The starting design is a 122-residue nanobody against a Hahella protein annotated as "polyketide synthase modules and related protein", of which the target may be one domain.

Target: MKLEKEYIVSFILDRASELTKTSREQLIGDTALASIGVDSLYAVLICGRLEDHFGIEIEPILMFEHRTANEVADALLKMAQPV

Starting design: QVQLVESGGGSVQAGGSLRLSCAASGSTLSPDSMGWYRQAPGKQRELVAAINIDGIINYADFVKGRFTISRDNAKNTVYLQMNSLKPEDTAVYYCKANVQDPANPWISYKYWGQGTQVTVSS

Structure prediction before any mutation:
């Protein structure tokens, strides 16, 4: 299966739910991650899991430059497919 | 604790094919993602392809359909079929595996193979 946005978004939201103890059903791709308690430490932790699960290299600043899982996923896909 | 053993490298003429293999041993845990990086002399190491335990695949843009990554989860082995090889593919190819700590999923371990030389002659 090719790496696609939906896999990345779902993974981010699952990890954010686990870290913040927020109900997963309350989270969508446009949820502002800071508003549910994703701080700089949690962002770095999620970045590490993204790297390990999808086998990609991510600059942690990417998690700080974007507010939502949709935005992070879009940035990751542009980075992996720079056309 | 985990050891990665690459094989299948060698020399071929441009347009040729090679198949790399990497077996992970020394642990009963299945790695999450496994993949291939390469490093040419004087260049930084770069991702070639990765595949995770769920079968999700990421290729570097320069692959352009020439390489195919696959995985045998039962053997913790990853393969890279390299077709239509070009001289610019000449590099040392490294296997990488990411293994989550069984007690704490927020801790992971990164393992690298010793590398296998791929040389493509014009």
């Amino acid at each position: 299966m090719k790496l696609e946005k939906e896999y990345i978004v779902s993974f981010i939201l699952d990890r954010a739910s686990e870290l913040t103890k927020t109900s997963r059903e309350q989270l969508i791709g446009d949820t502002a991650l800071a508003s549910i308690g994703v701080d700089s430490l949690y962002a770095v932790l999620i970045c590490g899991r993204l790297e390990d699960h999808f086998g990609i290299e991510i600059e942690p600043i990417l998690m700080f430059e974007h507010r939502t899982a949709n935005e992070v996923a879009d940035a990751l896909l542009k980075m992996a497919q720079p056309v | 604790q985990v050891q990665l053993v690459e094989s299948g490298g060698g020399s071929v003429q441009a347009g040729g094919s090679l198949r790399l293999s990497c077996a992970a041993s020394g642990s009963t845990l299945s790695p999450d993602s496994m993949g291939w990086y390469r490093q040419a002399p004087g260049k930084q190491r770069e991702l070639v392809a990765a595949i995770n335990i769920d079968g999700i695949i990421n290729y570097a843009d320069f692959v352009k359909g020439r390489f195919t990554i696959s995985r045998d989860n039962a053997k913790n082995t990853v393969y890279l079929q390299m077709n239509s090889l070009k001289p610019e593919d000449t590099a040392v190819y490294y296997c990488k595996a990411n293994v989550q700590d069984p007690a704490n999923p927020w801790i992971s371990y990164k393992y690298w193979g010793q590398g296998t030389q791929v040389t493509v002659s014009s």

Numbering runs sequentially along each chain, not by an antibody scheme. All structures and outcomes here are computed predictions, with no measurements behind them.

The binder gathers around target Asp52 and His53, near the end of a helix. Its Ser33, Asn98, Ser108 and Lys110 meet the aspartate, while its Asp32 and Asn52 hydrogen-bond to the histidine. CDR2 pairs backbone to backbone with the target's N-terminus and sets binder Ile56 against target Leu3, Tyr7 and Phe54. In CDR3, Trp106 lies across target Arg15, Leu19, Leu45 and Arg49. Each variant is compared with the parent sequence, the best design up to that point.

With tyrosine in place of binder Asp32 and leucine in place of Asn58, the first variant is expected to hurt binding badly. In the parent, Asp32 hydrogen-bonds to target His53, and Asn58 rests on target Leu3 and Ile56. The variant cannot be placed reliably, so there are no new contacts to show which swap is responsible.

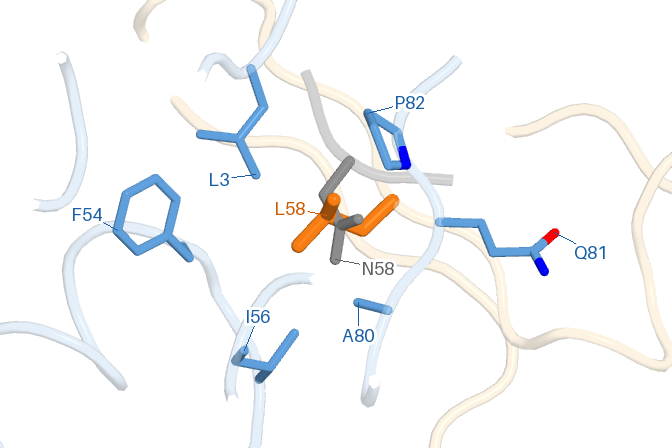
Leucine (orange) in place of binder Asn58 (gray), with target residues including Leu3, Phe54, Ile56 and Ala80 in blue. Each close-up shows one of several predicted models, with close polar atoms joined by dashes; a bond that most other predictions lack is treated as absent in the text.

Tyrosine in place of binder Asp32, leucine in place of Ser33 and serine in place of Lys110 are also expected to hurt greatly. The old side chains all make polar bonds to target Asp52 or His53, including the lysine's salt bridge. No dependable pose emerges, plausibly because so much polar pairing goes at once.

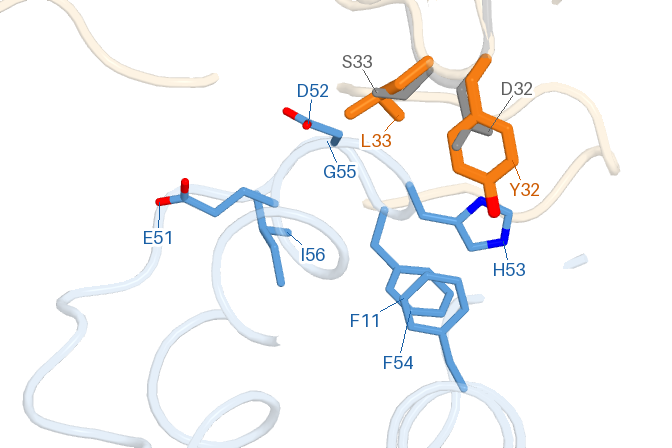
Leucine and tyrosine in place of binder Ser33 and Asp32, overlaid on the parent's pose beside target Asp52 and His53.

A variant with glycine in place of binder Asp32 and leucine in place of Ile57 is expected to hurt severely. Leu57 keeps the backbone bonds to target Met1 and Leu3. Gly32, however, has no side chain to bond with target His53, and binder Asn52 also stops packing against that ring. The loosened hold on the histidine is the likelier cause.

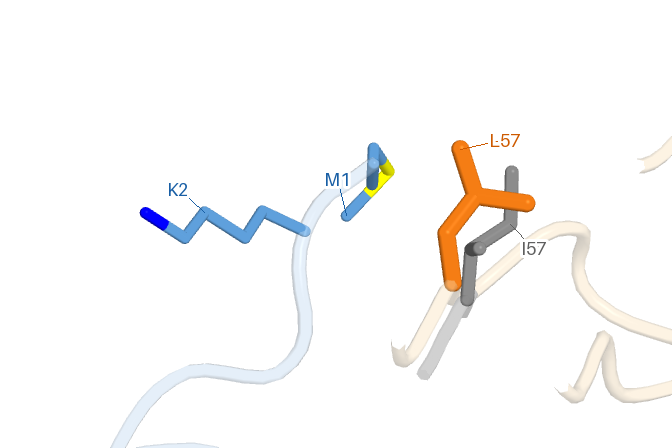
Leucine in place of binder Ile57, beside target Met1 and Lys2.

Putting threonine in place of binder Asn52, leucine in place of Asn98 and isoleucine in place of Ser108 is expected to hurt a great deal. The parent's Asn52 bonds to both the backbone and side chain of target His53, and the other two meet target Asp52. With the variant's placement uncertain, one can only infer that a shortened polar group and added hydrocarbon suit this patch poorly.

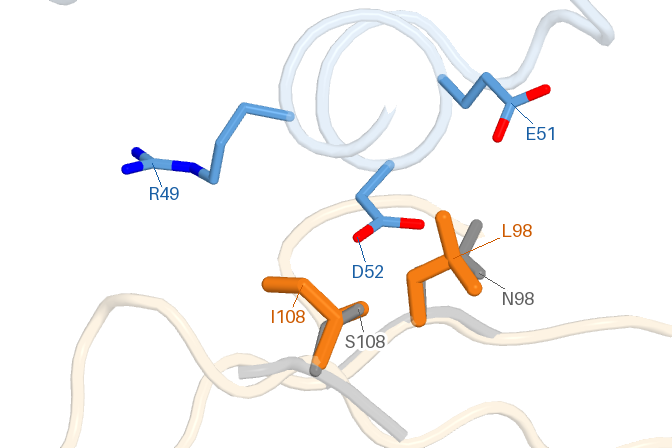
Isoleucine and leucine in place of binder Ser108 and Asn98, overlaid on the parent's pose near target Arg49, Glu51 and Asp52.

Lysine in place of binder Ser33, together with histidine in place of Ser108, is expected to hurt sharply. Both serines hydrogen-bond to target Asp52, the first to its backbone. A positive charge might seem welcome beside an aspartate, but the variant finds no convincing pose, perhaps for lack of room.

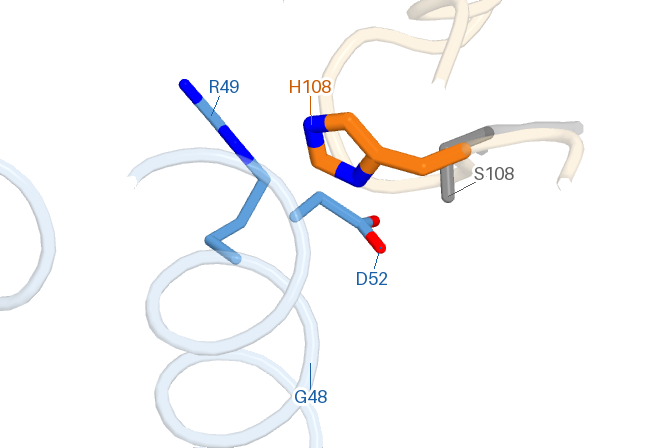
Histidine in place of binder Ser108, overlaid on the parent's pose by target Gly48, Arg49 and Asp52.

The next variant has serine in place of binder Asp32, proline in place of Gly55 and valine in place of Ile56, and is expected to hurt. Ser32 bonds to the backbone of target Asp52 instead of to His53. Proline, which lacks an amide hydrogen and restricts the loop, loses the backbone bond to target Met1. Valine keeps the isoleucine's partners, so the other swaps look more suspect. Gains elsewhere, including a salt bridge from binder Lys96 to target Glu57, do not appear to compensate.

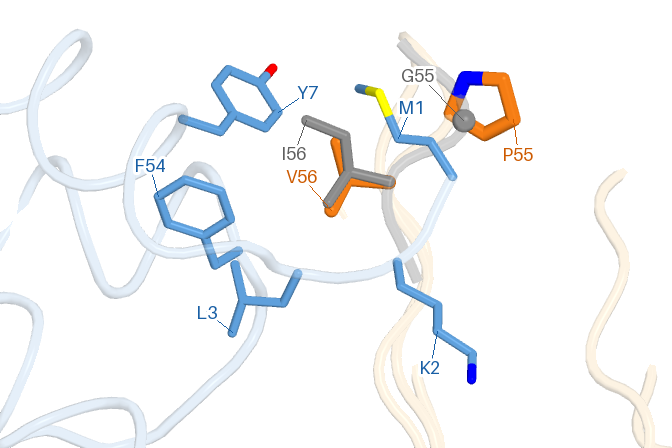
Valine and proline in place of binder Ile56 and Gly55, with target Met1, Leu3, Tyr7 and Phe54.

Threonine in place of binder Ile57 and glycine in place of Ser108 are expected to help. Threonine, branched like isoleucine but carrying a hydroxyl, preserves the backbone pairing and adds a hydrogen bond to the backbone of target Met1. That may outweigh the bond to target Asp52 that Gly108 gives up, though neither swap is tested alone. Both enter the parent sequence.

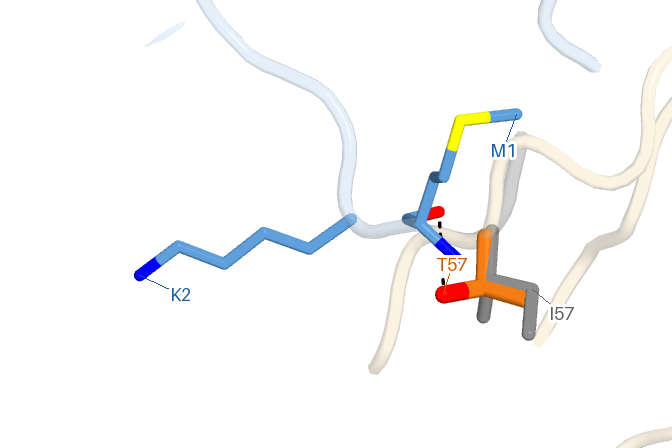
Threonine in place of binder Ile57, beside target Met1 and Lys2.

Valine in place of binder Asn52, with isoleucine back in place of Thr57, is expected to hurt badly. Neither side chain can hydrogen-bond, whereas the old ones bond to target His53 and Met1 respectively, and no trustworthy pose results. Since the starting design accommodates Ile57, suspicion falls mainly on losing the asparagine.

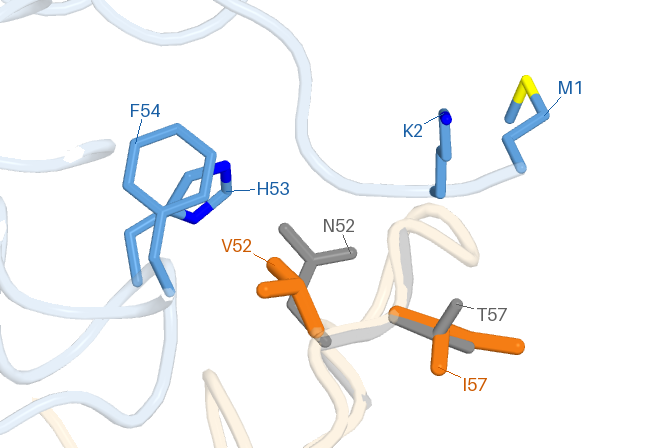
Valine and isoleucine in place of binder Asn52 and Thr57, overlaid on the parent's pose with target Met1 and His53.

Combining leucine in place of binder Asp54 with arginine in place of Trp106 is expected to hurt greatly. Leucine reaches target Tyr7 from a position that was hardly engaged. Of the tryptophan's broad footprint, though, arginine retains only target Leu19, and it brings positive charge toward target Arg15 and Arg49. Lost packing and repulsion could both contribute, as could the bonds binder Thr57 loses at the target's N-terminus.

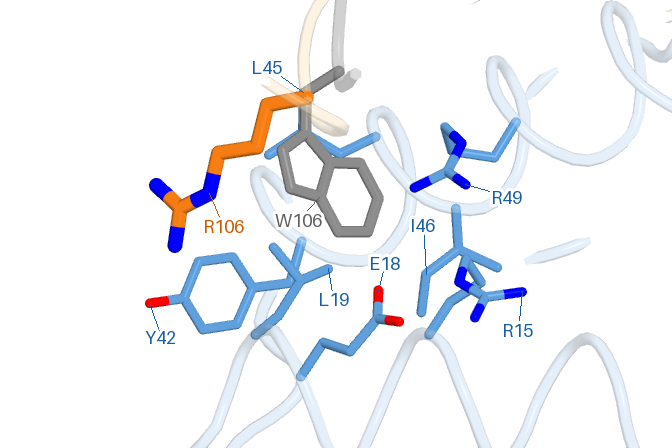
Arginine in place of binder Trp106, among target Arg15, Leu19, Leu45 and Arg49.

Valine in place of binder Ala50, phenylalanine in place of Ile56 and tryptophan in place of Lys96 are together expected to hurt severely. Val50 still meets target Gly55, Phe56 adds target Met1 and Lys2, and Trp96 reaches target Asp52. But the binder shifts, and its Thr57 loses its hydrogen bonds to target Met1 and Leu3. The added bulk seems to pry the paired backbones apart.

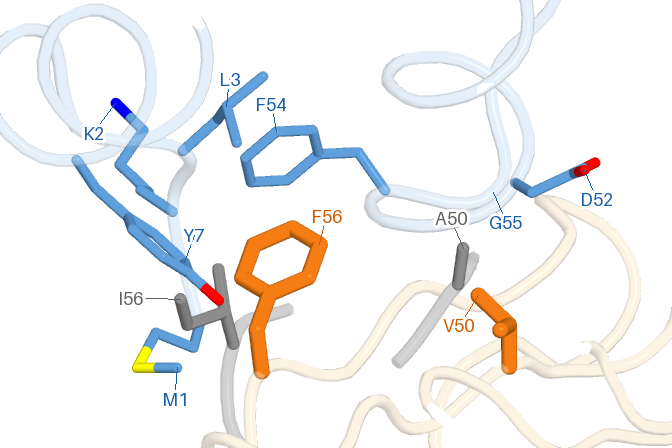
Phenylalanine and valine in place of binder Ile56 and Ala50, with target Leu3, Tyr7, Phe54 and Gly55.

In the binder's CDR1, lysine in place of Asp32 and glutamine in place of Ser33 are expected to hurt heavily. The parent's short side chains bond to target His53 and the backbone of Asp52. The variant has no reliable placement, and either the reversed charge or the extra length could be to blame.

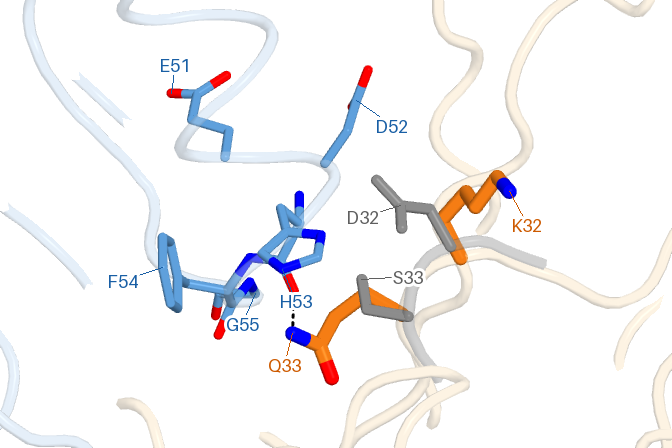
Glutamine and lysine in place of binder Ser33 and Asp32, near target Glu51, Asp52 and His53.

With threonine in place of binder Ser33 and phenylalanine in place of Asn98, the variant is expected to hurt a great deal. Local contacts do not explain this: both positions still meet target Asp52, and threonine adds a bond to the backbone of target His53. The cost may lie farther off, where binder Ala50 leaves target Gly55 and binder Thr57 loses part of its hold on the target's N-terminus.

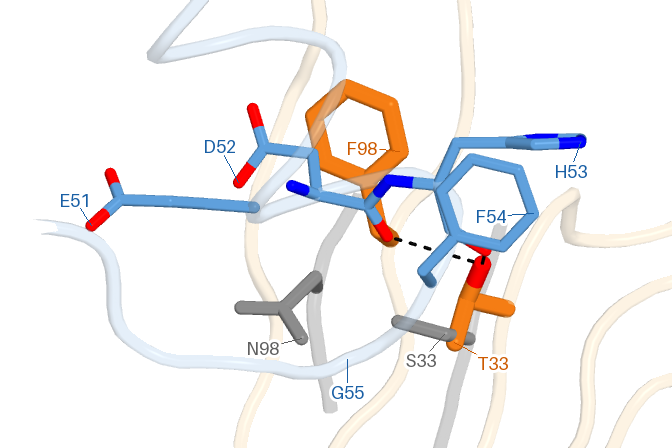
Threonine and phenylalanine in place of binder Ser33 and Asn98, near target Asp52, His53 and Gly55.

Isoleucine in place of binder Asn58 and leucine in place of Gln100 are expected to help. Where the asparagine touches only target Leu3, isoleucine also reaches target Phe54, Ile56 and Ala80, a nonpolar cluster that probably prefers hydrocarbon to an amide. Leu100 settles against target Arg49 and Asp52, where glutamine only grazed the arginine. Binder Ser33 and Tyr37 gain bonds to the backbone of target Gly55, although binder Thr57 loses its bond to target Leu3. Both swaps are carried forward.

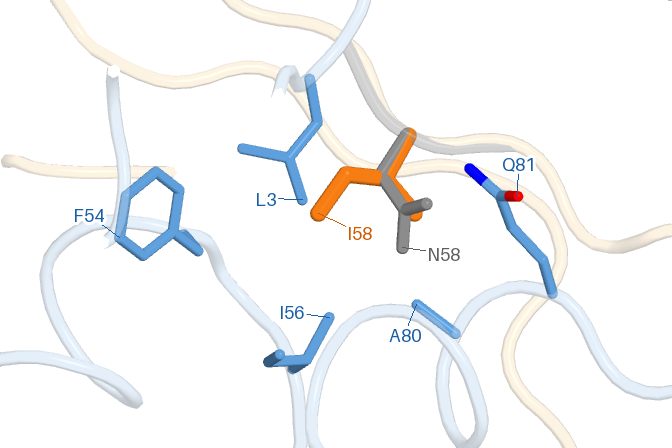
Isoleucine in place of binder Asn58, among target Leu3, Phe54, Ile56 and Ala80.

A variant carrying alanine in place of binder Ile56 and glutamate in place of Leu100 is expected to hurt. Alanine keeps target Tyr7 but no longer reaches Met1, Leu3 or Phe54. Glutamate gives up the leucine's packing and forms no salt bridge with nearby target Arg49. Both swaps probably leave less surface buried.

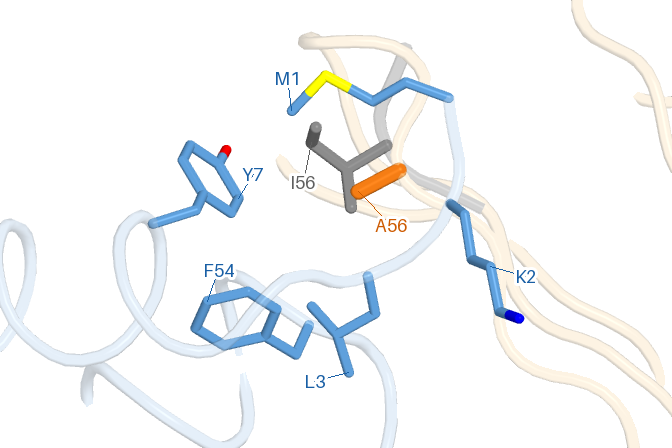
Alanine in place of binder Ile56, with target Met1, Leu3, Tyr7 and Phe54.

Valine in place of binder Gly55, serine in place of Ile56 and isoleucine in place of Trp106 are expected to hurt badly. Val55 loses the backbone bond to target Met1, Ser56 keeps only target Tyr7, and Ile106 covers target Leu45 and Arg49 but misses Arg15 and Leu19. Weakening the CDR2 and CDR3 contacts together may explain the size of the drop.

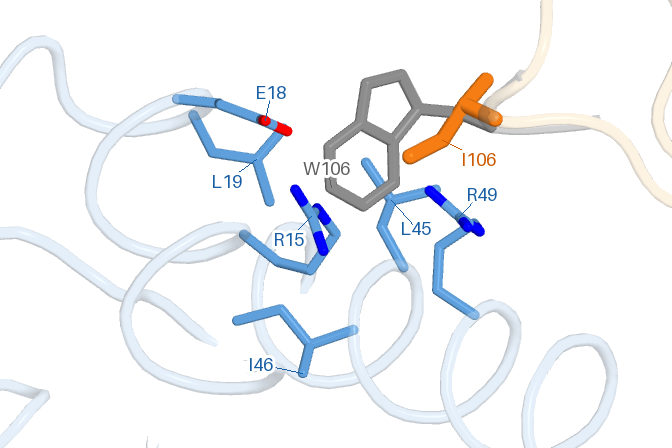
Isoleucine in place of binder Trp106, among target Arg15, Leu19, Leu45 and Arg49.

Serine in place of binder Thr28, glutamate in place of Asp32 and valine in place of Ile56 are expected to help. The longer Glu32 keeps the charge and the bond to target His53 while also resting against target Asp52. Val56 lets go of target Phe54 but holds Met1, Leu3 and Tyr7, and binder Asn52 and Asp54 gain contacts with that tyrosine. Position 28 makes no lasting contact before or after. The credit cannot be divided, and all three swaps join the parent sequence.

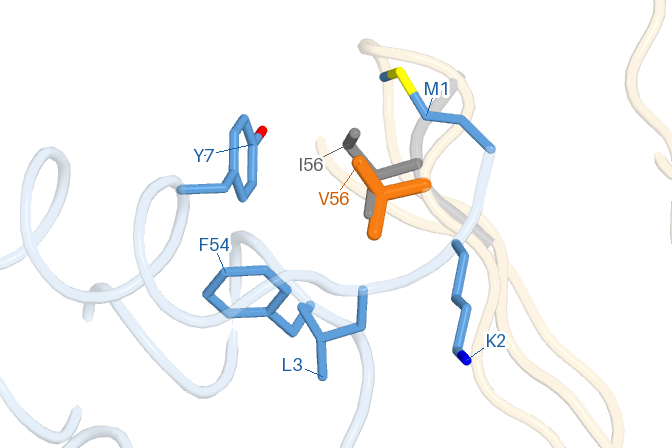
Valine in place of binder Ile56, with target Met1, Leu3, Tyr7 and Phe54.

Putting alanine in place of binder Ser33, aspartate in place of Asn98 and isoleucine in place of Trp106 is expected to hurt severely. No credible pose is found, so the reasons are inferred. Alanine lacks the hydroxyl for bonding to the backbone of target Asp52 and Gly55, Asp98 would set a like charge beside target Asp52, and isoleucine offers less surface than the indole.

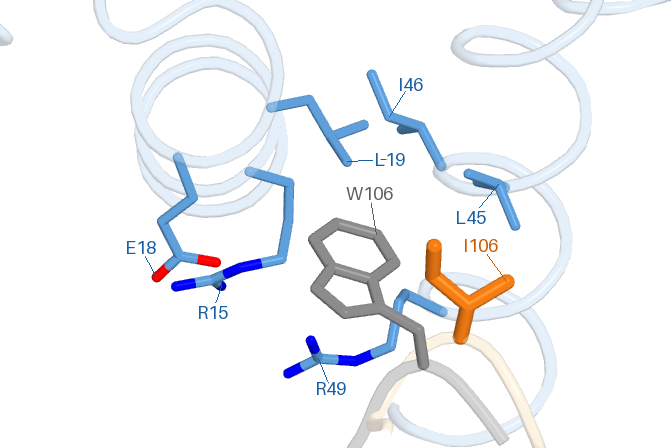
Isoleucine in place of binder Trp106, overlaid on the parent's pose among target Arg15, Leu19, Leu45 and Arg49.

The best design overall carries Ser28, Glu32, Val56, Thr57, Ile58, Leu100 and Gly108. Its interface is modelled with confidence, and it is predicted to bind far better than the start.

Final design: QVQLVESGGGSVQAGGSLRLSCAASGSSLSPESMGWYRQAPGKQRELVAAINIDGVTIYADFVKGRFTISRDNAKNTVYLQMNSLKPEDTAVYYCKANVLDPANPWIGYKYWGQGTQVTVSS

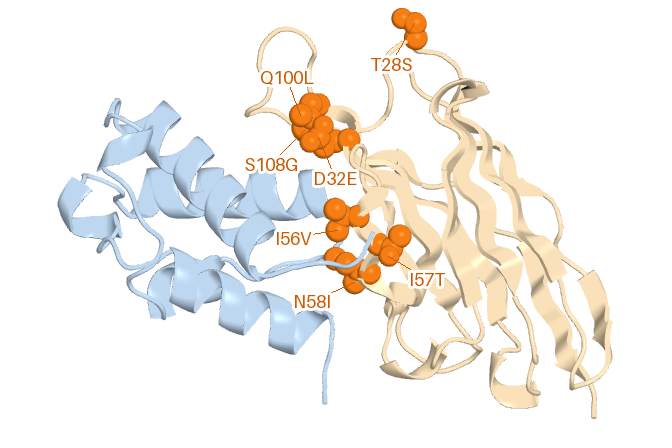
The final complex, with the target pale blue, the binder pale orange and side chains that differ from the start as orange spheres.

Around target Asp52 and His53, the predictions favor a close-fitting polar rim on the binder: an acidic residue at 32, a small serine at 33, asparagines at 52 and 98, and the Lys110 salt bridge. Every variant that departs from this pattern fares worse, although always with several swaps at once.

Along the target's N-terminus, they favor keeping CDR2's backbone pairing, with glycine at binder position 55 and threonine at 57. Nonpolar packing is best supplied by the binder's valine or isoleucine at 56, isoleucine at 58 against the cluster around target Leu3 and Phe54, leucine at 100, and tryptophan at 106 across the target's helical leucines and arginines.

The swaps to avoid, on these predictions, are larger side chains at binder position 33, very small or aromatic ones at 56, and smaller or positively charged ones at 106. Added contacts deserve caution when they shift the binder and pull CDR2 away from the target's backbone.